# Refining a helical minibinder against a GntR family regulator

The target is a GntR family transcriptional regulator from Actinomycetes, and the sequence shown may be just one domain of it.

Target sequence: MIEEARSEAPLGQFLFDRLRAHIIEGAYPPGSRVPIEALKVEFGVSKQPIMEALHRLATIGLVEIEPRSGCRVRTYALQEARDFFTVFASFEGEIAAAAALRHDAEHVHQLDEALALLHEVEHTADTDDRGREYFLQNARFHGVIHAMSRSPLVADLSRRMWYLSDFLMYGYAGADMIATAVSGRNHDHDVIRTAIVDRNDVVAKAAMEQHIRSITGLFS

The starting design is a 93-residue minibinder that meets the target with two helices.

Starting sequence: MDDDEEEDEEEEEMLQMQIEILMEQQEILEQLLRLLERAIRSSDSGGGSGRDNGESNRRIAELVRQLLARVERRRARAERELERAQRRRRRRR

This is the structural model for those sequences.
């Protein structure tokens, strides 16, 4: 499965996904340098495709390019993270409202399928695996909602913001807190799903806003 | 070619990349601001509860404008650094 994806996917997207995972999962902690020479060896590639992936990561705010000194994983003060989640909650709330009004039966099927996978994460025994699986299945769930909004520009912006959200959530909450929180976050997902399927845009917006805003509660 | 000339070329490439990243971030923030402004207009025509949403969206739009101004200042700084690096490189020839 991984080997087939690697041979079929463009090199740039593969490196982006792998570097993002290293950064979000803490292999390259906030403030540390990205080890470009080691990555060349690990992936058997030249510097250029790595720099292209780092360009994309810098655009979404996970790394910073430093002239003459290379690339470093970004750090954010706690207040900066809280400001981000204020904006993000409002943005995702509007997306959920649009999704409630615009979805079709295939979307509902996909949403229920993604939600079932999210609930299965609660049963993963290893806490590191549970946290990793949560981020993967959470991205699927919210990705269906983005598709339900029927706005490709909005969906692309939201995907970029979710990468930063995952980075901040892991960085401030840590793997153990995320793994513990899965059940409560799935309760939120159930509420959001019901509001969207029932075409209740007001409740969908409010439920999504609260769900996103509550992420900073995990930091403490 | 000497080590100083190679280092100057690499610095220019990294500054050009930094400027492009900042321009892309600027575009993203401008797109977000346009979406917020549309939501504010929709809330203003929607009545009472829409008025509360409009005020929240105005506060959030102000945060986005502050981020945009910061990105614009960083871009201007990087552009000046690129000009200085280019002048240094020309003088070494």
């Amino acid at each position: 499965m991984i080997e087939e994806a690697r041979s079929e996917a463009p090199l740039g997207q593969f490196l982006f996904d792998r570097l993002r995972a290293h950064i979000i999962e803490g292999a390259y902690p906030p403030g540390s340098r990205v080890p470009i020479e080691a990555l060349k060896v690990e992936f058997g590639v030249s510097k250029q495709p790595i720099m292209e992936a780092l360009h994309r990561l810098a655009t979404i705010g996970l790394v910073e390019i430093e002239p003459r000194s290379g690339c470093r994983v970004r750090t954010y003060a706690l207040q900066e993270a809280r400001d981000f989640f204020t904006v993000f909650a409002s943005f995702e709330g509007e997306i959920a409202a649009a999704a409630a009004l615009r979805h079709d039966a295939e979307h509902v099927h996909q949403l229920d399928e993604a939600l079932a996978l999210l609930h299965e994460v609660e049963h993963t025994a290893d806490t590191d695996d549970r946290g990793r699986e949560y981020f993967l299945q959470n991205a699927r769930f919210h990705g269906v909602i983005h598709a339900m909004s029927r706005s490709p520009l909005v969906a692309d912006l939201s995907r970029r913001m979710w990468y930063l959200s995952d980075f901040l959530m892991y960085g401030y909450a840590g793997a153990d807190m995320i793994a513990t929180a899965v059940s409560g976050r799935n309760h939120d997902h159930d509420v959001i799903r019901t509001a969207i399927v029932d075409r209740n845009d007001v409740v969908a917006k409010a439920a999504m806003e609260q769900h996103i805003r509550s992420i900073t509660g995990l930091f403490s | 070619m000497d080590d100083d000339e190679e280092e100057d070329e690499e610095e220019e490439e990294m500054l050009q990349m930094q400027i492009e990243i900042l321009m892309e971030q600027q575009e993203i923030l401008e797109q977000l601001l346009r979406l917020l402004e549309r939501a504010i207009r929709s809330s203003d025509s929607g009545g009472g509860s829409g008025r509360d949403n409009g005020e929240s969206n105005r506060r959030i739009a102000e945060l986005v404008r502050q981020l945009l101004a910061r990105v614009e200042r960083r871009r201007a700084r990087a552009e000046r650094e690129l000009e200085r690096a280019q002048r240094r490189r020309r003088r070494r020839r």

The site has two neighboring regions. One includes target residues M51, H55, A58, T59, I65, P67 and R68, and faces the binder's first helix. The other includes target residues V87, S90, F91, V154 and L157, and is shared by both binder helices.

All structures and binding effects here are computed, and none has been measured. Each step makes substitutions in the parent sequence, meaning the best design so far, and is judged against it.

## 1. Positions 21 and 25

Changing I to Y at position 21 and Q to N at position 25 is computed to be highly unfavorable. In the parent sequence, binder I21 rests against target H55, A58 and I65, while binder Q25 hydrogen-bonds to the backbone of target A58 and T59. The variant docks differently, with Y21 hydrogen-bonding to the backbone of target A181 and R185, and N25 lying against target G184. The ring may be too bulky for the original site, or the amide too short, but the pair does not reveal which. Neither is kept.

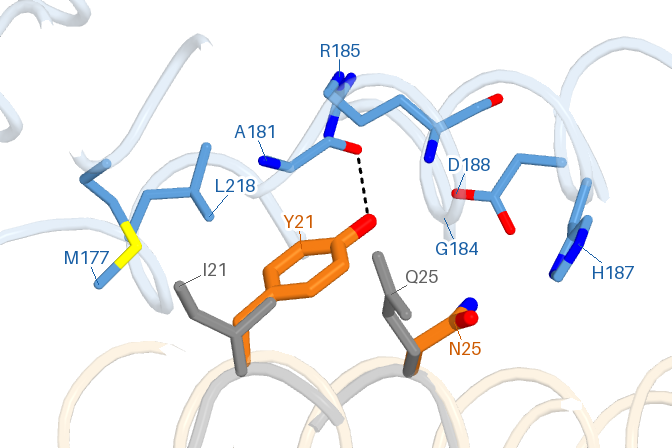
I to Y at position 21 and Q to N at position 25 near target A181, G184 and R185, with the old binder laid onto the new pose, old side chains gray, new ones orange and target residues blue. Here and below, any dashes link polar atoms that lie close in one sampled model; the description keeps to bonds found in a majority of the models.

## 2. Positions 57 and 59

With N to S at position 57 and R to K at position 59, the design ranks about the same. Binder N57 loses its hydrogen bond to target S90, and R59 its faint contact with target T86. Neither replacement holds a lasting contact, suggesting that the original interactions contribute little. The parent sequence stays.

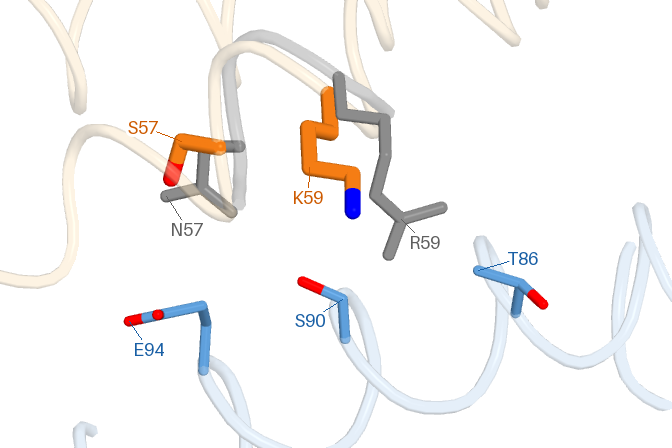
N to S at position 57 and R to K at position 59, with target T86, S90 and E94.

## 3. Position 60

Substituting I to V at position 60 gives what is expected to be a stronger binder. Valine keeps the isoleucine's contacts with target V87 and S90, and binder L32, on the other helix, now reaches V87 too. Removing one carbon may let the helices settle more snugly around this hydrophobic spot. V60 enters the parent sequence.

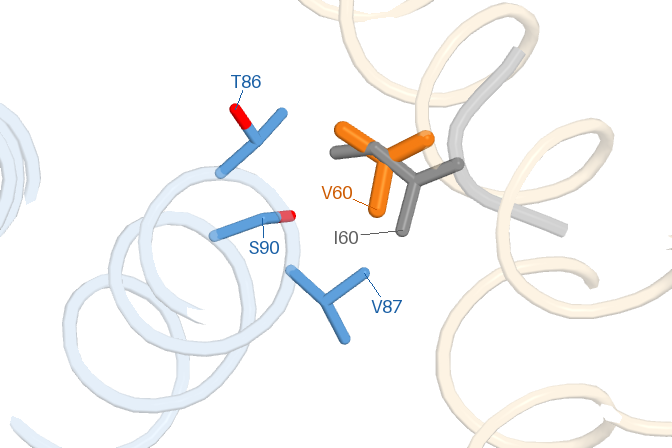
I to V at position 60, with target T86, V87 and S90.

## 4. Position 21

The design with I to G at position 21 ranks far worse. Binder I21 covers target H55, A58 and I65, whereas the glycine variant cannot be placed on the target with confidence. Glycine has no side chain to fill that space and also tends to destabilize helices, so both packing and folding may suffer. I21 remains.

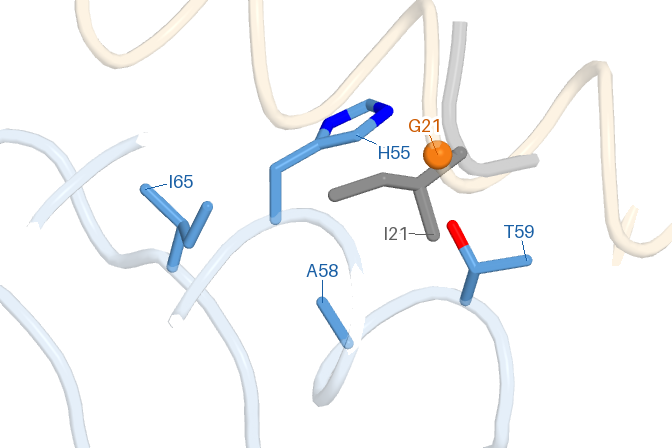
I to G at position 21, with target H55, A58, T59 and I65.

## 5. Position 42

Changing S to R at position 42 is computed to be neutral. Binder S42 has no persistent partner, while arginine forms a salt bridge with target E94. An ion pair at the edge of an interface often gains little because both charges are already well solvated, which may apply here. The substitution is dropped.

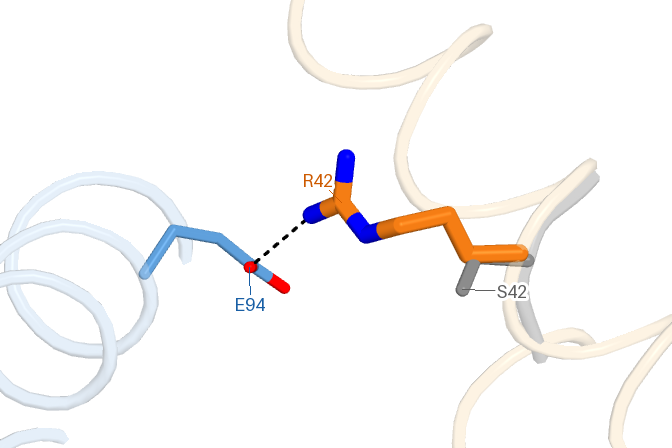
S to R at position 42, with target E94.

## 6. Positions 11 and 74

Together, E to D at position 11 and R to W at position 74 are expected to make a much weaker binder. Binder D11 preserves the packing and salt bridge with target R68. Binder R74 forms a salt bridge with target E64, though it also lies near the target's own R74, and tryptophan finds no stable partner there. Binder Q18 also loses a hydrogen bond to the backbone of target I65. These losses could explain the drop, but neither substitution can be blamed individually. Both are discarded.

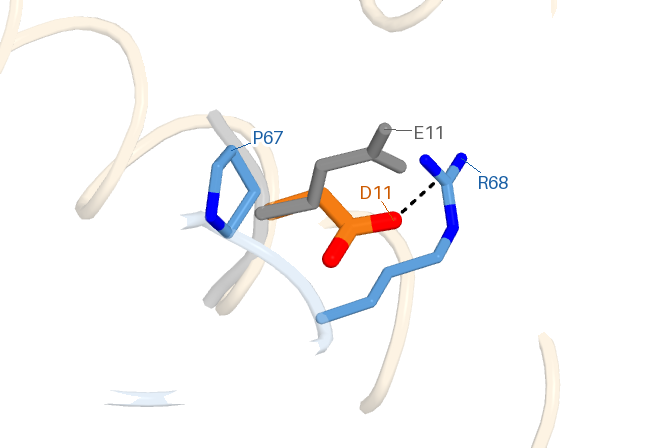
E to D at position 11, with target P67 and R68.

## 7. Positions 21 and 63

The combination of I to V at position 21 and L to I at position 63 ranks better. Binder V21 still touches target H55 and A58 but no longer I65, against which binder Q18 now packs. Binder I63 meets the same target residues as the leucine: D83, T86 and V87. A smaller hydrophobic residue at 21 may make room for Q18, although the gain belongs to the pair. Both join the parent sequence.

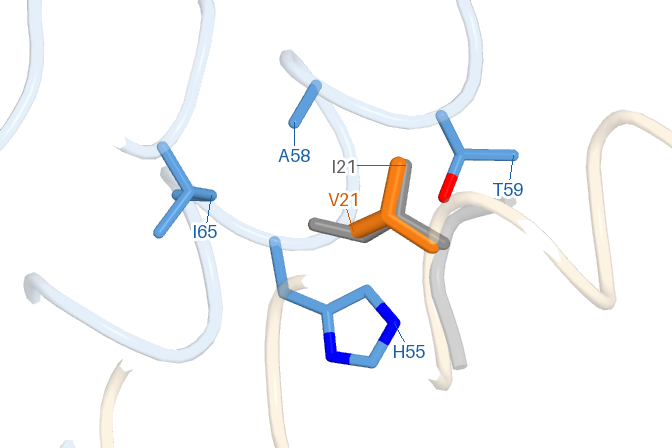
I to V at position 21, with target H55, A58, T59 and I65.

## 8. Positions 57 and 63

Making N to R at position 57 and I to L at position 63 leaves the ranking essentially unchanged. Binder N57 only grazes target S90 and K205 in this parent sequence, and arginine brings a positive charge close to that lysine. Leucine at 63 retains the contacts with target D83, T86 and V87. Either isomer seems acceptable there, unless the two substitutions offset each other. N57 and I63 stay.

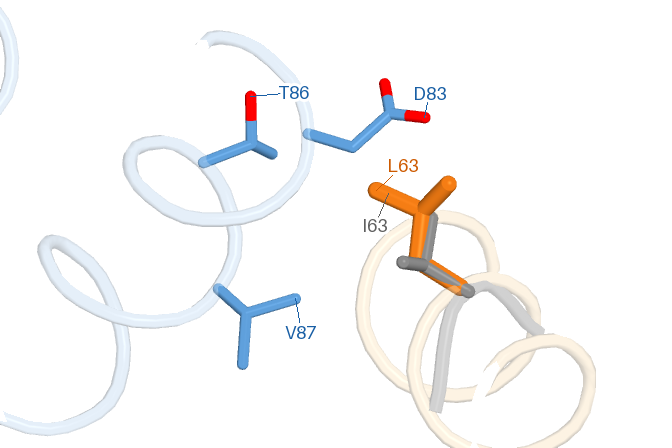
I to L at position 63, with target D83, T86 and V87.

## 9. Positions 24 and 45

The pair E to D at position 24 and S to A at position 45 is computed to make no real difference. Binder E24 hydrogen-bonds to target H55 and T59, while the shorter aspartate merely leans on T59. Position 45 makes no sustained contact before or after. The hydrogen bonds therefore look dispensable, at least in this combination. Neither substitution is carried forward.

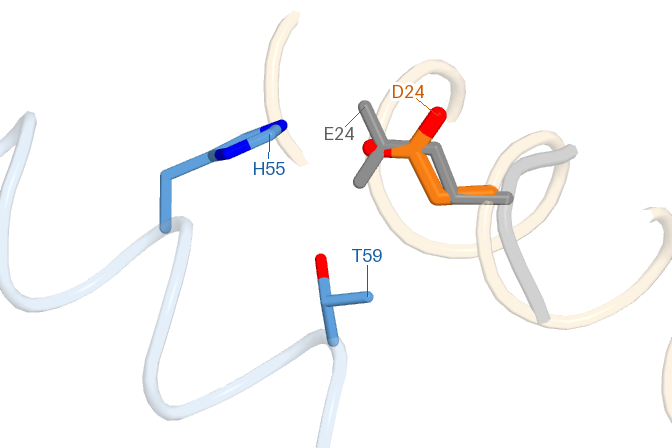
E to D at position 24, with target H55 and T59.

## 10. Positions 32 and 39

Introducing L to H at position 32 and A to E at position 39 is computed to be strongly unfavorable. Binder H32 still meets target V87 and F91, but puts a polar ring where leucine offered a hydrophobic surface. Binder A39 only brushes target E94, and glutamate presses a second negative charge against it. Burying polar atoms and repelling E94 are both plausible costs, and this step cannot separate them. The parent sequence is retained.

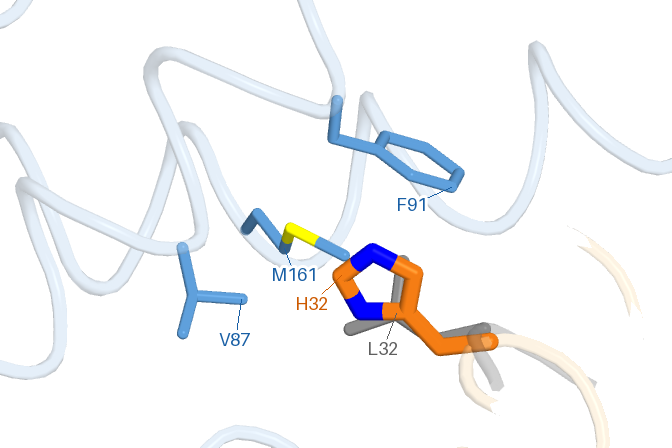
L to H at position 32, with target V87, F91 and M161.

## 11. Position 28

With I to E at position 28, the design is expected to bind about as well as before. Glutamate keeps the isoleucine's contact with target L157 and adds packing and a salt bridge with target R160. Meanwhile, binder L35 loses contact with target F91. The new ion pair may simply balance the lost hydrophobic packing. I28 stays.

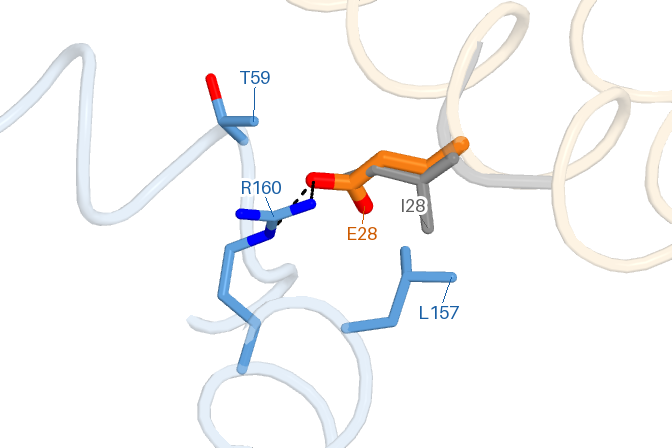
I to E at position 28, with target T59, L157 and R160.

## 12. Position 64

A change from V to S at position 64 ranks level with the parent sequence. Binder V64 sits against target V87, which serine hardly reaches. Since binder V60 and I63 also cover V87 in the parent sequence, this contact may be redundant. The serine is not adopted.

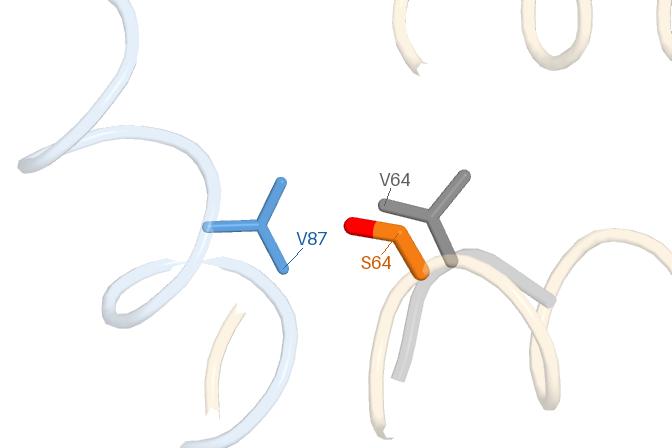
V to S at position 64, with target V87.

## 13. Positions 17 and 32

The computed effect of M to L at position 17 and L to I at position 32 is negligible. Binder L17 keeps target H55 and I65 but gives up M51. Binder I32 trades target V87 and F91 for M161, and binder I28 gains contact with target R160. Both substitutions preserve hydrophobic character, which may be why the rearrangement is tolerated. Neither is kept.

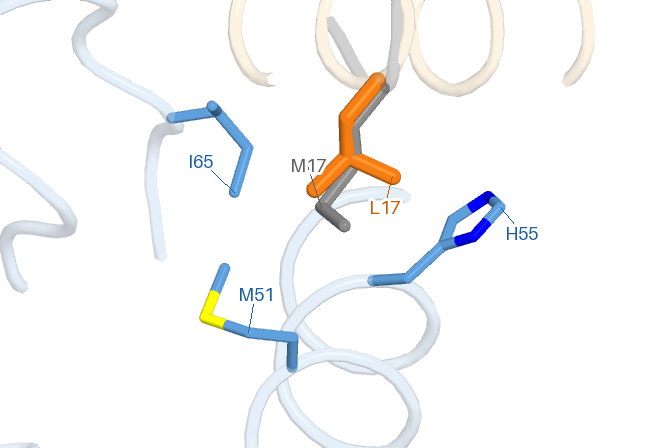
M to L at position 17, with target M51, H55 and I65.

## 14. Positions 39 and 74

Pairing A to W at position 39 with R to K at position 74 is computed to be favorable. Where alanine scarcely reaches target E94, binder W39 lies against both F91 and E94. Binder K74, like the arginine before it, sits near the positive charge of target R74, and binder I28 picks up target R160. The large, uncharged indole extending the packing around F91 is a plausible source of the gain, though it is not tested alone. Both substitutions enter the parent sequence.

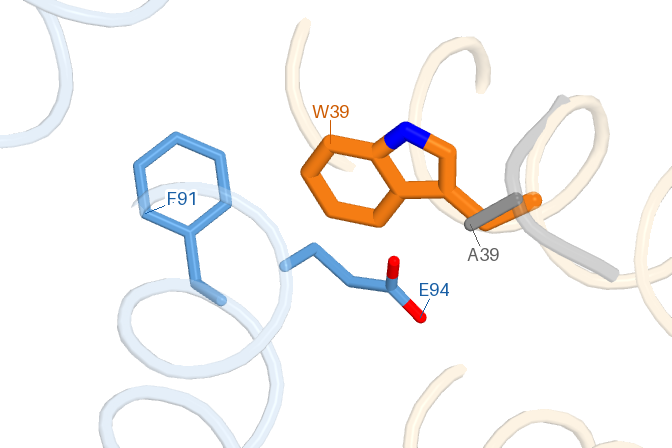
A to W at position 39, with target F91 and E94.

## 15. Position 14

The variant with M to W at position 14 ranks no better or worse. Binder M14 touches target M51, P67 and G70. Tryptophan keeps these and extends to target I36, I65 and C71. The contacts do not explain why this broader footprint brings no benefit. M14 remains.

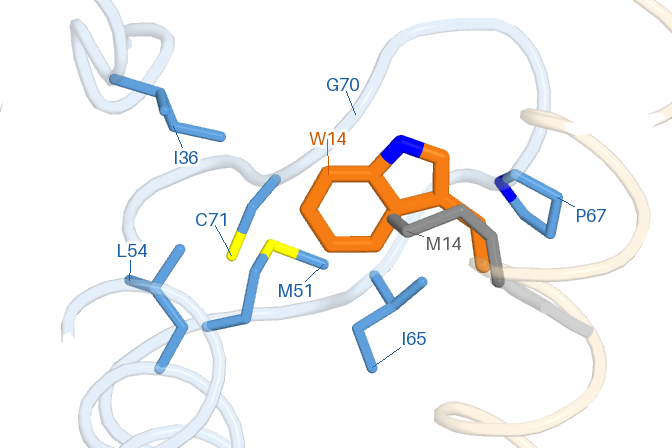
M to W at position 14, with target I36, M51, I65, P67, G70 and C71.

## The resulting design

The best design comes from step 14. It differs from the start by I to V at positions 21 and 60, A to W at position 39, L to I at position 63 and R to K at position 74. It ranks far better than the starting design, and its interface is predicted with confidence.

Final sequence: MDDDEEEDEEEEEMLQMQIEVLMEQQEILEQLLRLLERWIRSSDSGGGSGRDNGESNRRVAEIVRQLLARVERKRARAERELERAQRRRRRRR

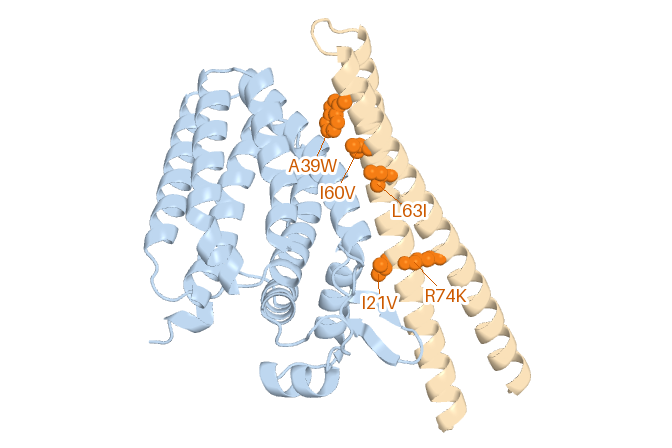
The whole final complex, with the target pale blue, the binder pale orange and side chains that differ from the start as orange spheres.

## What this target wants from a binder

The predictions favor compact hydrophobic side chains at two anchoring regions. Binder position 21 suits valine or isoleucine against target H55 and A58, flanked by nonpolar residues at 14 and 17 and by Q18 and Q25, which hydrogen-bond to the target's backbone. Around target V87 and F91, they favor valine at binder position 60, aliphatic residues at 32 and 63, and probably tryptophan at 39. Binder L35 adds to this patch, and E11 pairs with target R68 at the far end.

Binder positions 24, 28, 42, 57 and 64 appear more forgiving, and new salt bridges from 28 or 42 bring no predicted gain. The predictions argue against glycine at 21 and against three combinations: Y21 with N25, D11 with W74, and H32 with E39. Overall, they favor a close, uncharged fit at the two anchors over simply adding contacts.